# Minibinder edits against the multidrug resistance operon repressor

The most distinctive residue of this site is a phenylalanine on a target strand, a flat greasy ring set among charged and polar neighbors. The target is the multidrug resistance operon repressor from Eubacteriales, and the binder is a 78-residue minibinder. All structures here were modelled, and each effect was judged by comparing how favorably the predicted interfaces were rated; nothing was measured.

Target sequence: MINEKDTVAGSRCMCGCGEPGMEPLQMYFSVIYRHGRVMHDKAMKQFGLTGQQMGYLKNINAAPGLSQEELAKQMHIDKGAVAKSLKVLVKKGYVIRKRNPDDKRAYCLFPTEKAEGIKRRGEKHFNEFEREITKGLTEEERETLGRLLGIVTDNIAKMLERGDL

Starting binder sequence: MEFEEEIVRRLRIYRRAIYFVESIKNPKAKRIAEEIKRFLEEKYPEAKKVKSEKELREVLEEIREYIYEKLREALKSQ

Here is the predicted structure of the unmutated complex.
Amino acid sequence: MINEKDTVAGSRCMCGCGEPGMEPLQMYFSVIYRHGRVMHDKAMKQFGLTGQQMGYLKNINAAPGLSQEELAKQMHIDKGAVAKSLKVLVKKGYVIRKRNPDDKRAYCLFPTEKAEGIKRRGEKHFNEFEREITKGLTEEERETLGRLLGIVTDNIAKMLERGDL
Amino acid sequence: MEFEEEIVRRLRIYRRAIYFVESIKNPKAKRIAEEIKRFLEEKYPEAKKVKSEKELREVLEEIREYIYEKLREALKSQ
């Protein structure tokens, strides 16, 4: 018997919904990231930001005084890339960057009133996105998924720290 | 992870707001910095009693909101 689900869309389903057990986990991560990034960039364009830049801003809003180095470490992002995006956030009036008088190697990051003014709208978008992609999961399943993904995330973070790969 | 370790780490970050506010040239800056310092000192013993991740998030958000309002106050006076 021919499996029509494998050929219905003419190629692999980008969401993986039609091909149970056929995709490694990495394909699901890739699909979610690629399409999520497009949707986030579109939603954040009204603020003059990319989705990633809004992610940086979210972290700065959550922890006024966070250093540039701490932000890069916390997000597992290259320091150079973080520095470039922070220049954009500073130029657009979302972030103030100051040297710490007690640690001149570090810049500390503070949100502006403009950053606070868009905080809720940014949160609304990401909350709606998360709600939509987890539709059909029970609350328990969502909690379990989050716990399991936390383990997976910790594993890749440890690989980066060891220098593996 | 111990909740106390996370509280201590976050309070170190938040204390940097005191140094930032002190660097602002206006008459209210010193008062506002002292208000932040006192708030953090009073809040720390209470924050150390946190026993769950939910309580941790609530305490940290309360502190964040206070810090933001003080930053806004200090910056508006320029």

The phenylalanine is F110. Around it lie the target's strand residues I96 and K98, the loop residues A63 to L66 and P101 to D102, and the acidic residues E70, E113 and E116. In the starting model, the binder met this surface with helix 1 (R10, I13, Y14, R16, Y19, F20) and helix 3 (R64, I67, Y68, L71, R72, L75).

Each mutant was built on the parent sequence, the best design so far. Its edits were carried forward only if it came out ahead; otherwise the parent sequence stayed as it was.

Mutant 1 combined I13F, R16H, A17W and L71Y. It was much less likely to bind, by the model. In the parent sequence, I13 touched the target's A63, G65 and L66, R16 bonded to the backbone of G65 and paired with E70, and L71 lay against F110, which A17 only grazed. The mutant's placement was too uncertain to read new contacts. Histidine is shorter than arginine and mostly uncharged, so the E70 salt bridge may have suffered, but the four edits cannot be separated.

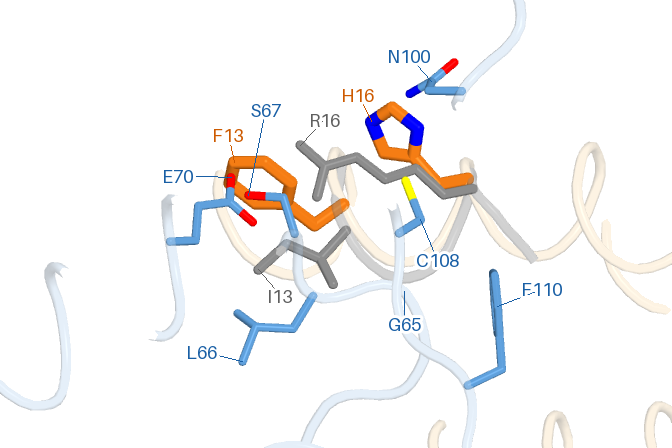
Close-up of I13F and R16H laid onto the parent's pose, old side chains gray, new ones orange, and target G65, L66, S67, E70, N100, C108 and F110 blue. Dashes in these pictures mark polar contacts in a single prediction; only those that persist from model to model count as bonds in the text.

Mutant 2 carried a single edit, Y68R. The edit was predicted to be harmful. Y68 had rested against the target's E116; R68 stayed there and added a salt bridge, while the binder's R72 gained one with E113. The new charge pairs evidently did not compensate, perhaps because the tyrosine's aromatic ring was lost.

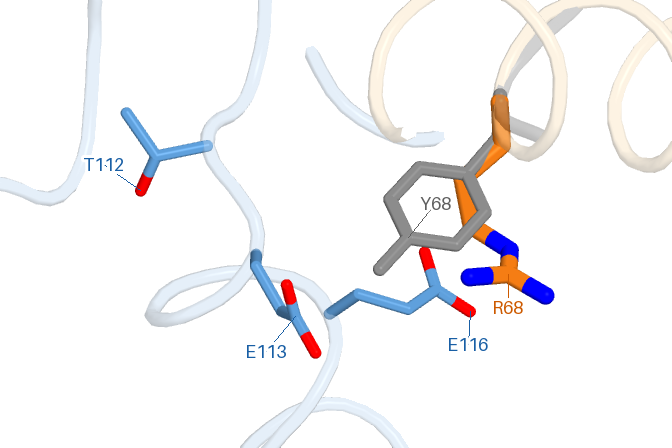
Close-up of Y68R with target T112, E113 and E116.

Mutant 3 tested F20V alone. It came out behind in the prediction. F20 had covered the target's I96, K98 and F110, whereas V20 kept only K98 and F110. The likely reason is size: valine is much smaller than phenylalanine and fills less of this greasy patch.

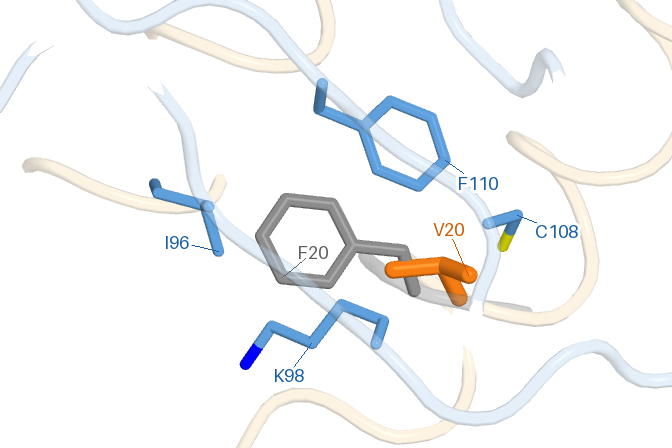
Close-up of F20V with target I96, K98, C108 and F110.

Mutant 4 joined I13M, R16Q, R64Y and Y68M. Together they were expected to hurt badly. The parent's R16 paired with the target's E70, and its R64 paired with E116 while touching A62 and P64. No trustworthy pose emerged for the mutant, so the new contacts are unknown. Glutamine has no charge to pair with E70, which may be part of the loss, though no edit can be blamed alone.

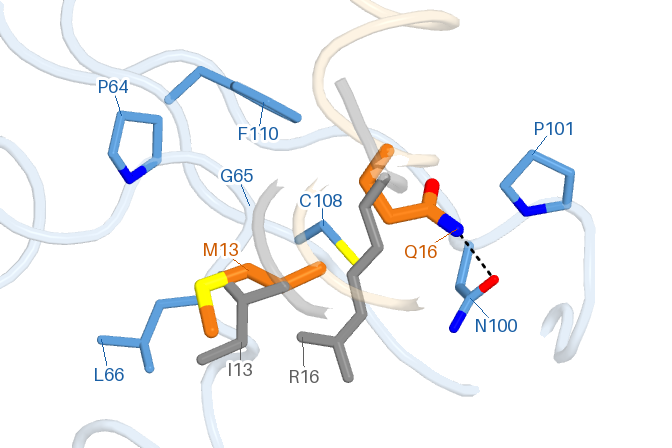
Close-up of I13M and R16Q with target P64, G65, L66, N100, P101, C108 and F110.

Mutant 5 brought in R9K, I13V, E61M and Y68N. By the model, it was far less likely to bind than the parent sequence. V13 kept the contacts of I13 with the target's A63, G65 and L66, while N68 left E116 and bonded to the backbone of N61. R64 also lost its salt bridge with E116. Losing that charge pair may explain some of the drop, but which edit caused it is unclear.

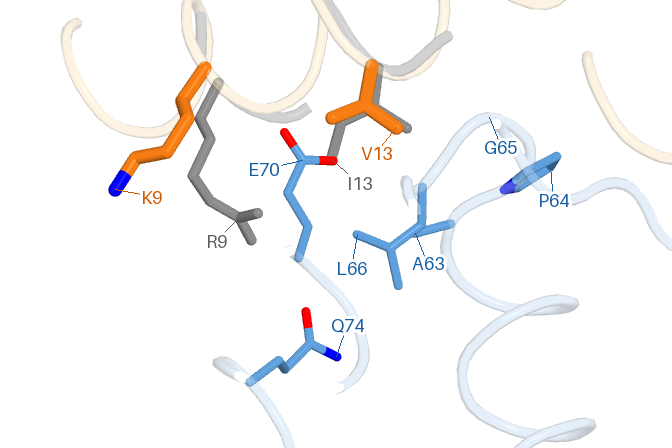
Close-up of R9K and I13V with target A63, P64, G65, L66, E70 and Q74.

Mutant 6 held R10S, Y19V, F20Q and R64H. The set was predicted to be very harmful. Before the edits, R10 bonded to the backbone of the target's A62, Y19 lay on P101, F20 covered I96, K98 and F110, and R64 paired with E116. The mutant could not be placed with confidence. One plausible cost is the polar glutamine facing the greasy I96 and F110, but the edits came as a group.

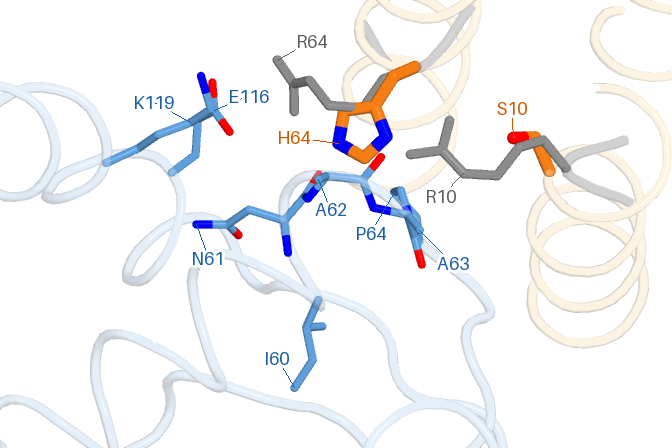
Close-up of R10S and R64H laid onto the parent's pose, with target I60, N61, A62, A63, P64, E116 and K119.

Mutant 7 changed helix 3 only, with E61N, R64H, L71Q and R72K. It fell far behind in the prediction. In the parent sequence, R64 paired with the target's E116, L71 lay against F110, R72 rested on E113 and E61 grazed K119. The new pose was again too uncertain to interpret. Glutamine is a poorer match than leucine for the F110 ring, which may have contributed.

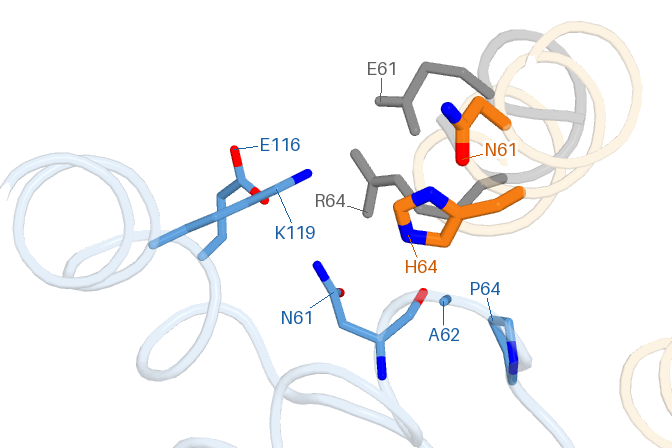
Close-up of E61N and R64H with target N61, A62, P64, E116 and K119.

Mutant 8 made one edit, Y14F. It was more likely to bind, by the model, and F14 joined the parent sequence. Both side chains touched the same target residues, A63 and P64. Phenylalanine is tyrosine without the hydroxyl, and that polar group had no listed partner here, so removing it probably suited the nonpolar surface.

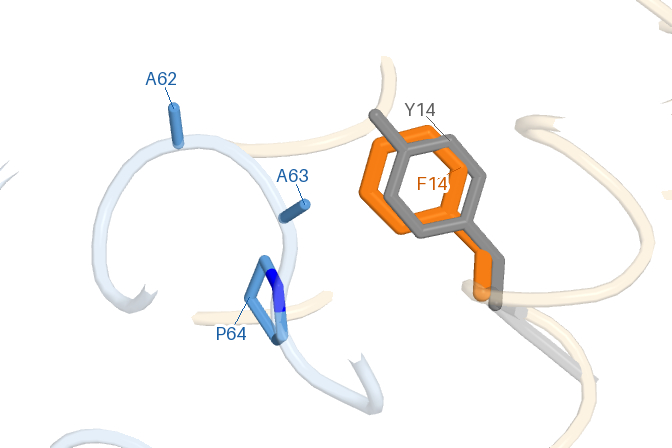
Close-up of Y14F with target A62, A63 and P64.

Mutant 9 added R9Y, Y19R, I67T and L71V to that parent. The combination was expected to help, and all four edits were carried forward. Y9 gained a hydrogen bond to the target's Q74, and R19 kept P101 while adding a salt bridge with D102. V71 stayed on F110, whereas T67 only grazed P64. The new pair of opposite charges at D102 is a reasonable source of the gain, though the credit cannot be divided among the edits.

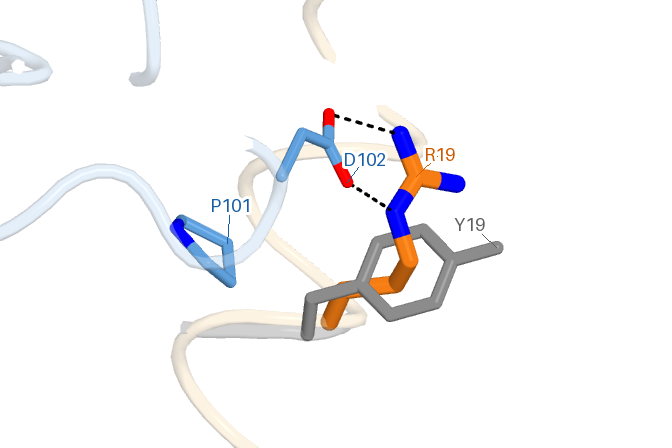
Close-up of Y19R, the old binder laid onto the new pose, with target P101 and D102.

Mutant 10 tried V71F on the updated parent. The lone edit was predicted to be strongly harmful. V71 had touched only the target's F110; F71 reached P64, F110 and P111. Elsewhere Y9 lost its bond to Q74 and F20 left P101. More contact did not mean a better prediction, and the bulkier ring may have pushed the neighboring contacts out of place.

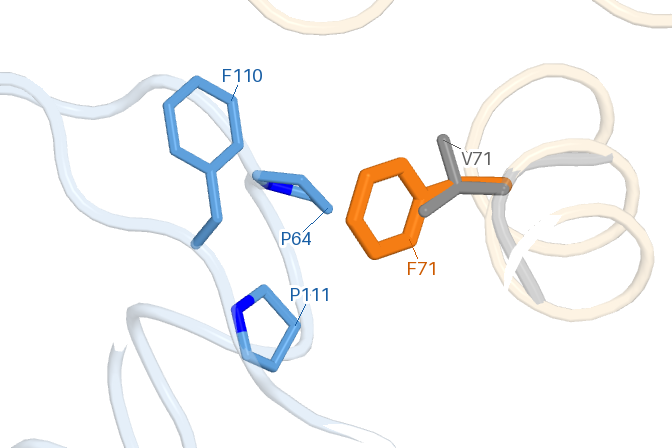
Close-up of V71F, the old binder laid onto the new pose, with target P64, F110 and P111.

Mutant 11 grouped R10N, F20Y, Y68W and L75I. It was much less likely to bind, by the model. N10 lost the bond to the backbone of the target's A62, and Y20 kept K98 and F110 but not P101. W68 shifted from E116 to P64 and T112 while holding P111. Asparagine is shorter than arginine and may simply not reach A62, but the other edits could matter as much.

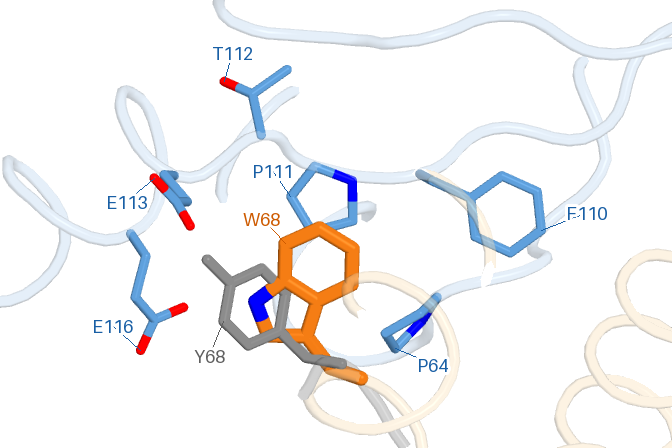
Close-up of Y68W with target P64, F110, P111, T112, E113 and E116.

Mutant 12 put together F14K, R19K, R64I and R72Q. A large loss was predicted. K14 bonded to the backbone of the target's A62, but K19 kept P101 without the D102 salt bridge, I64 touched only A62, and Q72 gave up its salt bridge with E113 for T112 and E116. Isoleucine has no charge for E116, a likely cost among several that cannot be told apart.

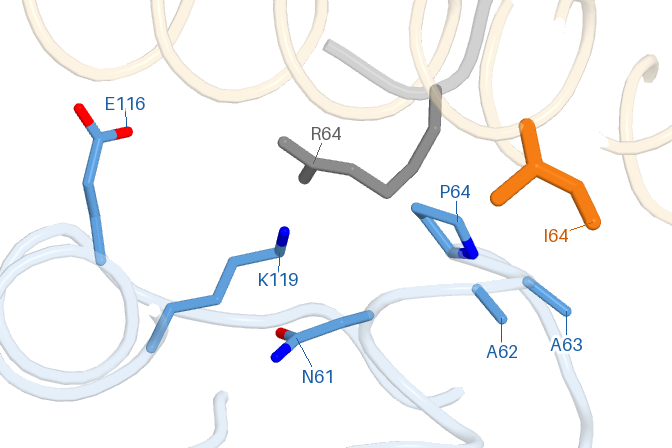
Close-up of R64I with target N61, A62, A63, P64, E116 and K119.

Mutant 13 combined I13M, R19D, Y68K and V71L. It came out far behind in the prediction. M13 lost the target's G65, D19 had no lasting contact, and L71 still lay on F110. K68 paired with E116 but sat near the like-charged K119, while R64 lost its own pairing with E116. Aspartate would be repelled by D102, a probable but unisolated part of the loss.

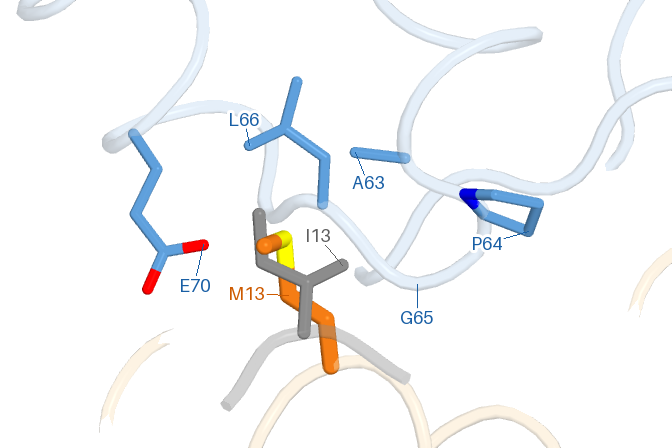
Close-up of I13M with target A63, P64, G65, L66 and E70.

Mutant 14 carried only E2S, near the start of the chain. The edit was predicted to be harmless, with no real change either way, and it was not carried forward. Neither E2 nor S2 made a lasting contact with the target, which fits the flat result.

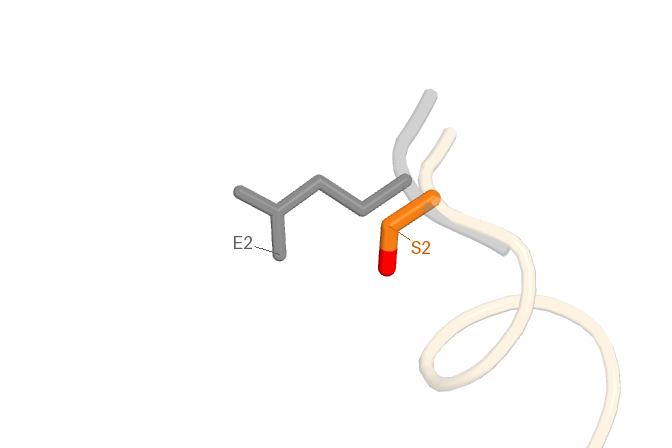
Close-up of E2S, where no target residue is close enough to be drawn.

Mutant 15 had R16E, F20V, S52T and I63A. It was expected to hurt severely. R16 had paired with the target's E70 and D102 and bonded to the backbone of G65, and F20 had covered K98, P101 and F110; S52 and I63 touched nothing. The mutant's pose was not reliable. Glutamate reverses the charge beside two acidic residues, so repulsion is likely, although F20V may also have contributed.

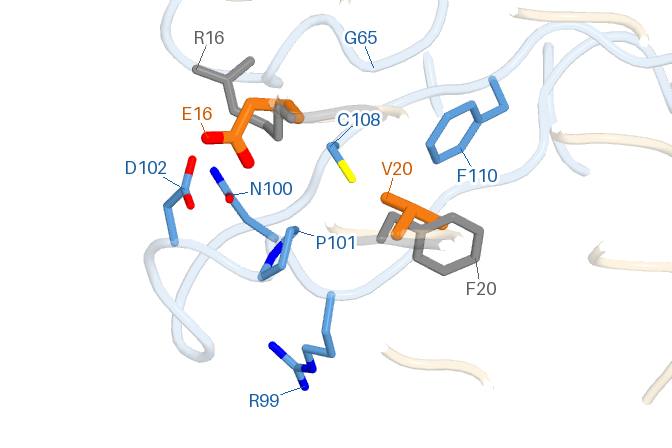
Close-up of R16E and F20V laid onto the parent's pose, with target G65, R99, N100, P101, D102, C108 and F110.

Mutant 16 made the single edit L75Y. By the model, it was far less likely to bind. L75 had only grazed the target's I96 and K98, and no dependable pose was found for Y75. Tyrosine is bulkier and more polar than leucine, so it may not fit, but the contacts do not settle the matter.

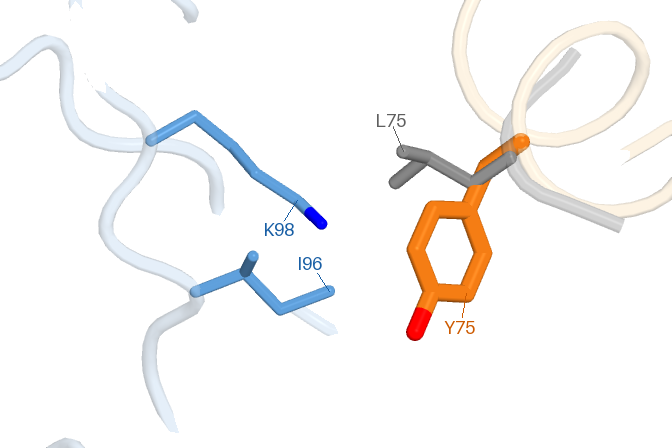
Close-up of L75Y with target I96 and K98.

The best design overall was mutant 9, which differed from the start by R9Y, Y14F, Y19R, I67T and L71V. It was predicted to be better than the starting binder.

Final binder sequence: MEFEEEIVYRLRIFRRAIRFVESIKNPKAKRIAEEIKRFLEEKYPEAKKVKSEKELREVLEEIREYTYEKVREALKSQ

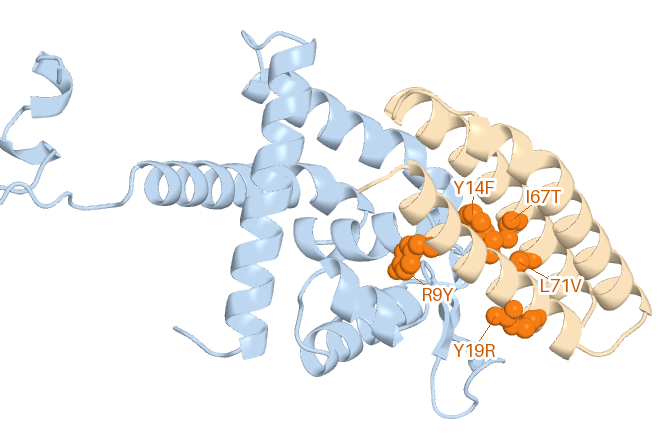
The whole final complex, target pale blue and binder pale orange, with the side chains that differ from the start as orange spheres.

## What this target wants from a binder

The predictions favored a greasy center ringed by positive charge. At the center, F110 was best met by a phenylalanine at binder position 20 and a small, nonpolar side chain at 71. Shrinking F20 to valine was harmful by itself, and so was enlarging V71 to phenylalanine. Position 14, beside A63 and P64, favored phenylalanine over tyrosine. L75 should not become tyrosine.

Around that center, arginines at 16, 19, 64 and 72 faced the target's acidic E70, D102, E116 and E113, while R10 held the backbone of A62. Every mutant that replaced one of these arginines fared far worse, but always alongside other edits, so each one's importance is likely rather than shown. The gain with R19 also came in a group. I13 likewise looked worth keeping, with the same doubt.

Y68 was best left alone: arginine there was harmful even with a new salt bridge. The predictions therefore advise against adding charge or bulk merely to gain contacts, and against placing negative charge near E70 or D102.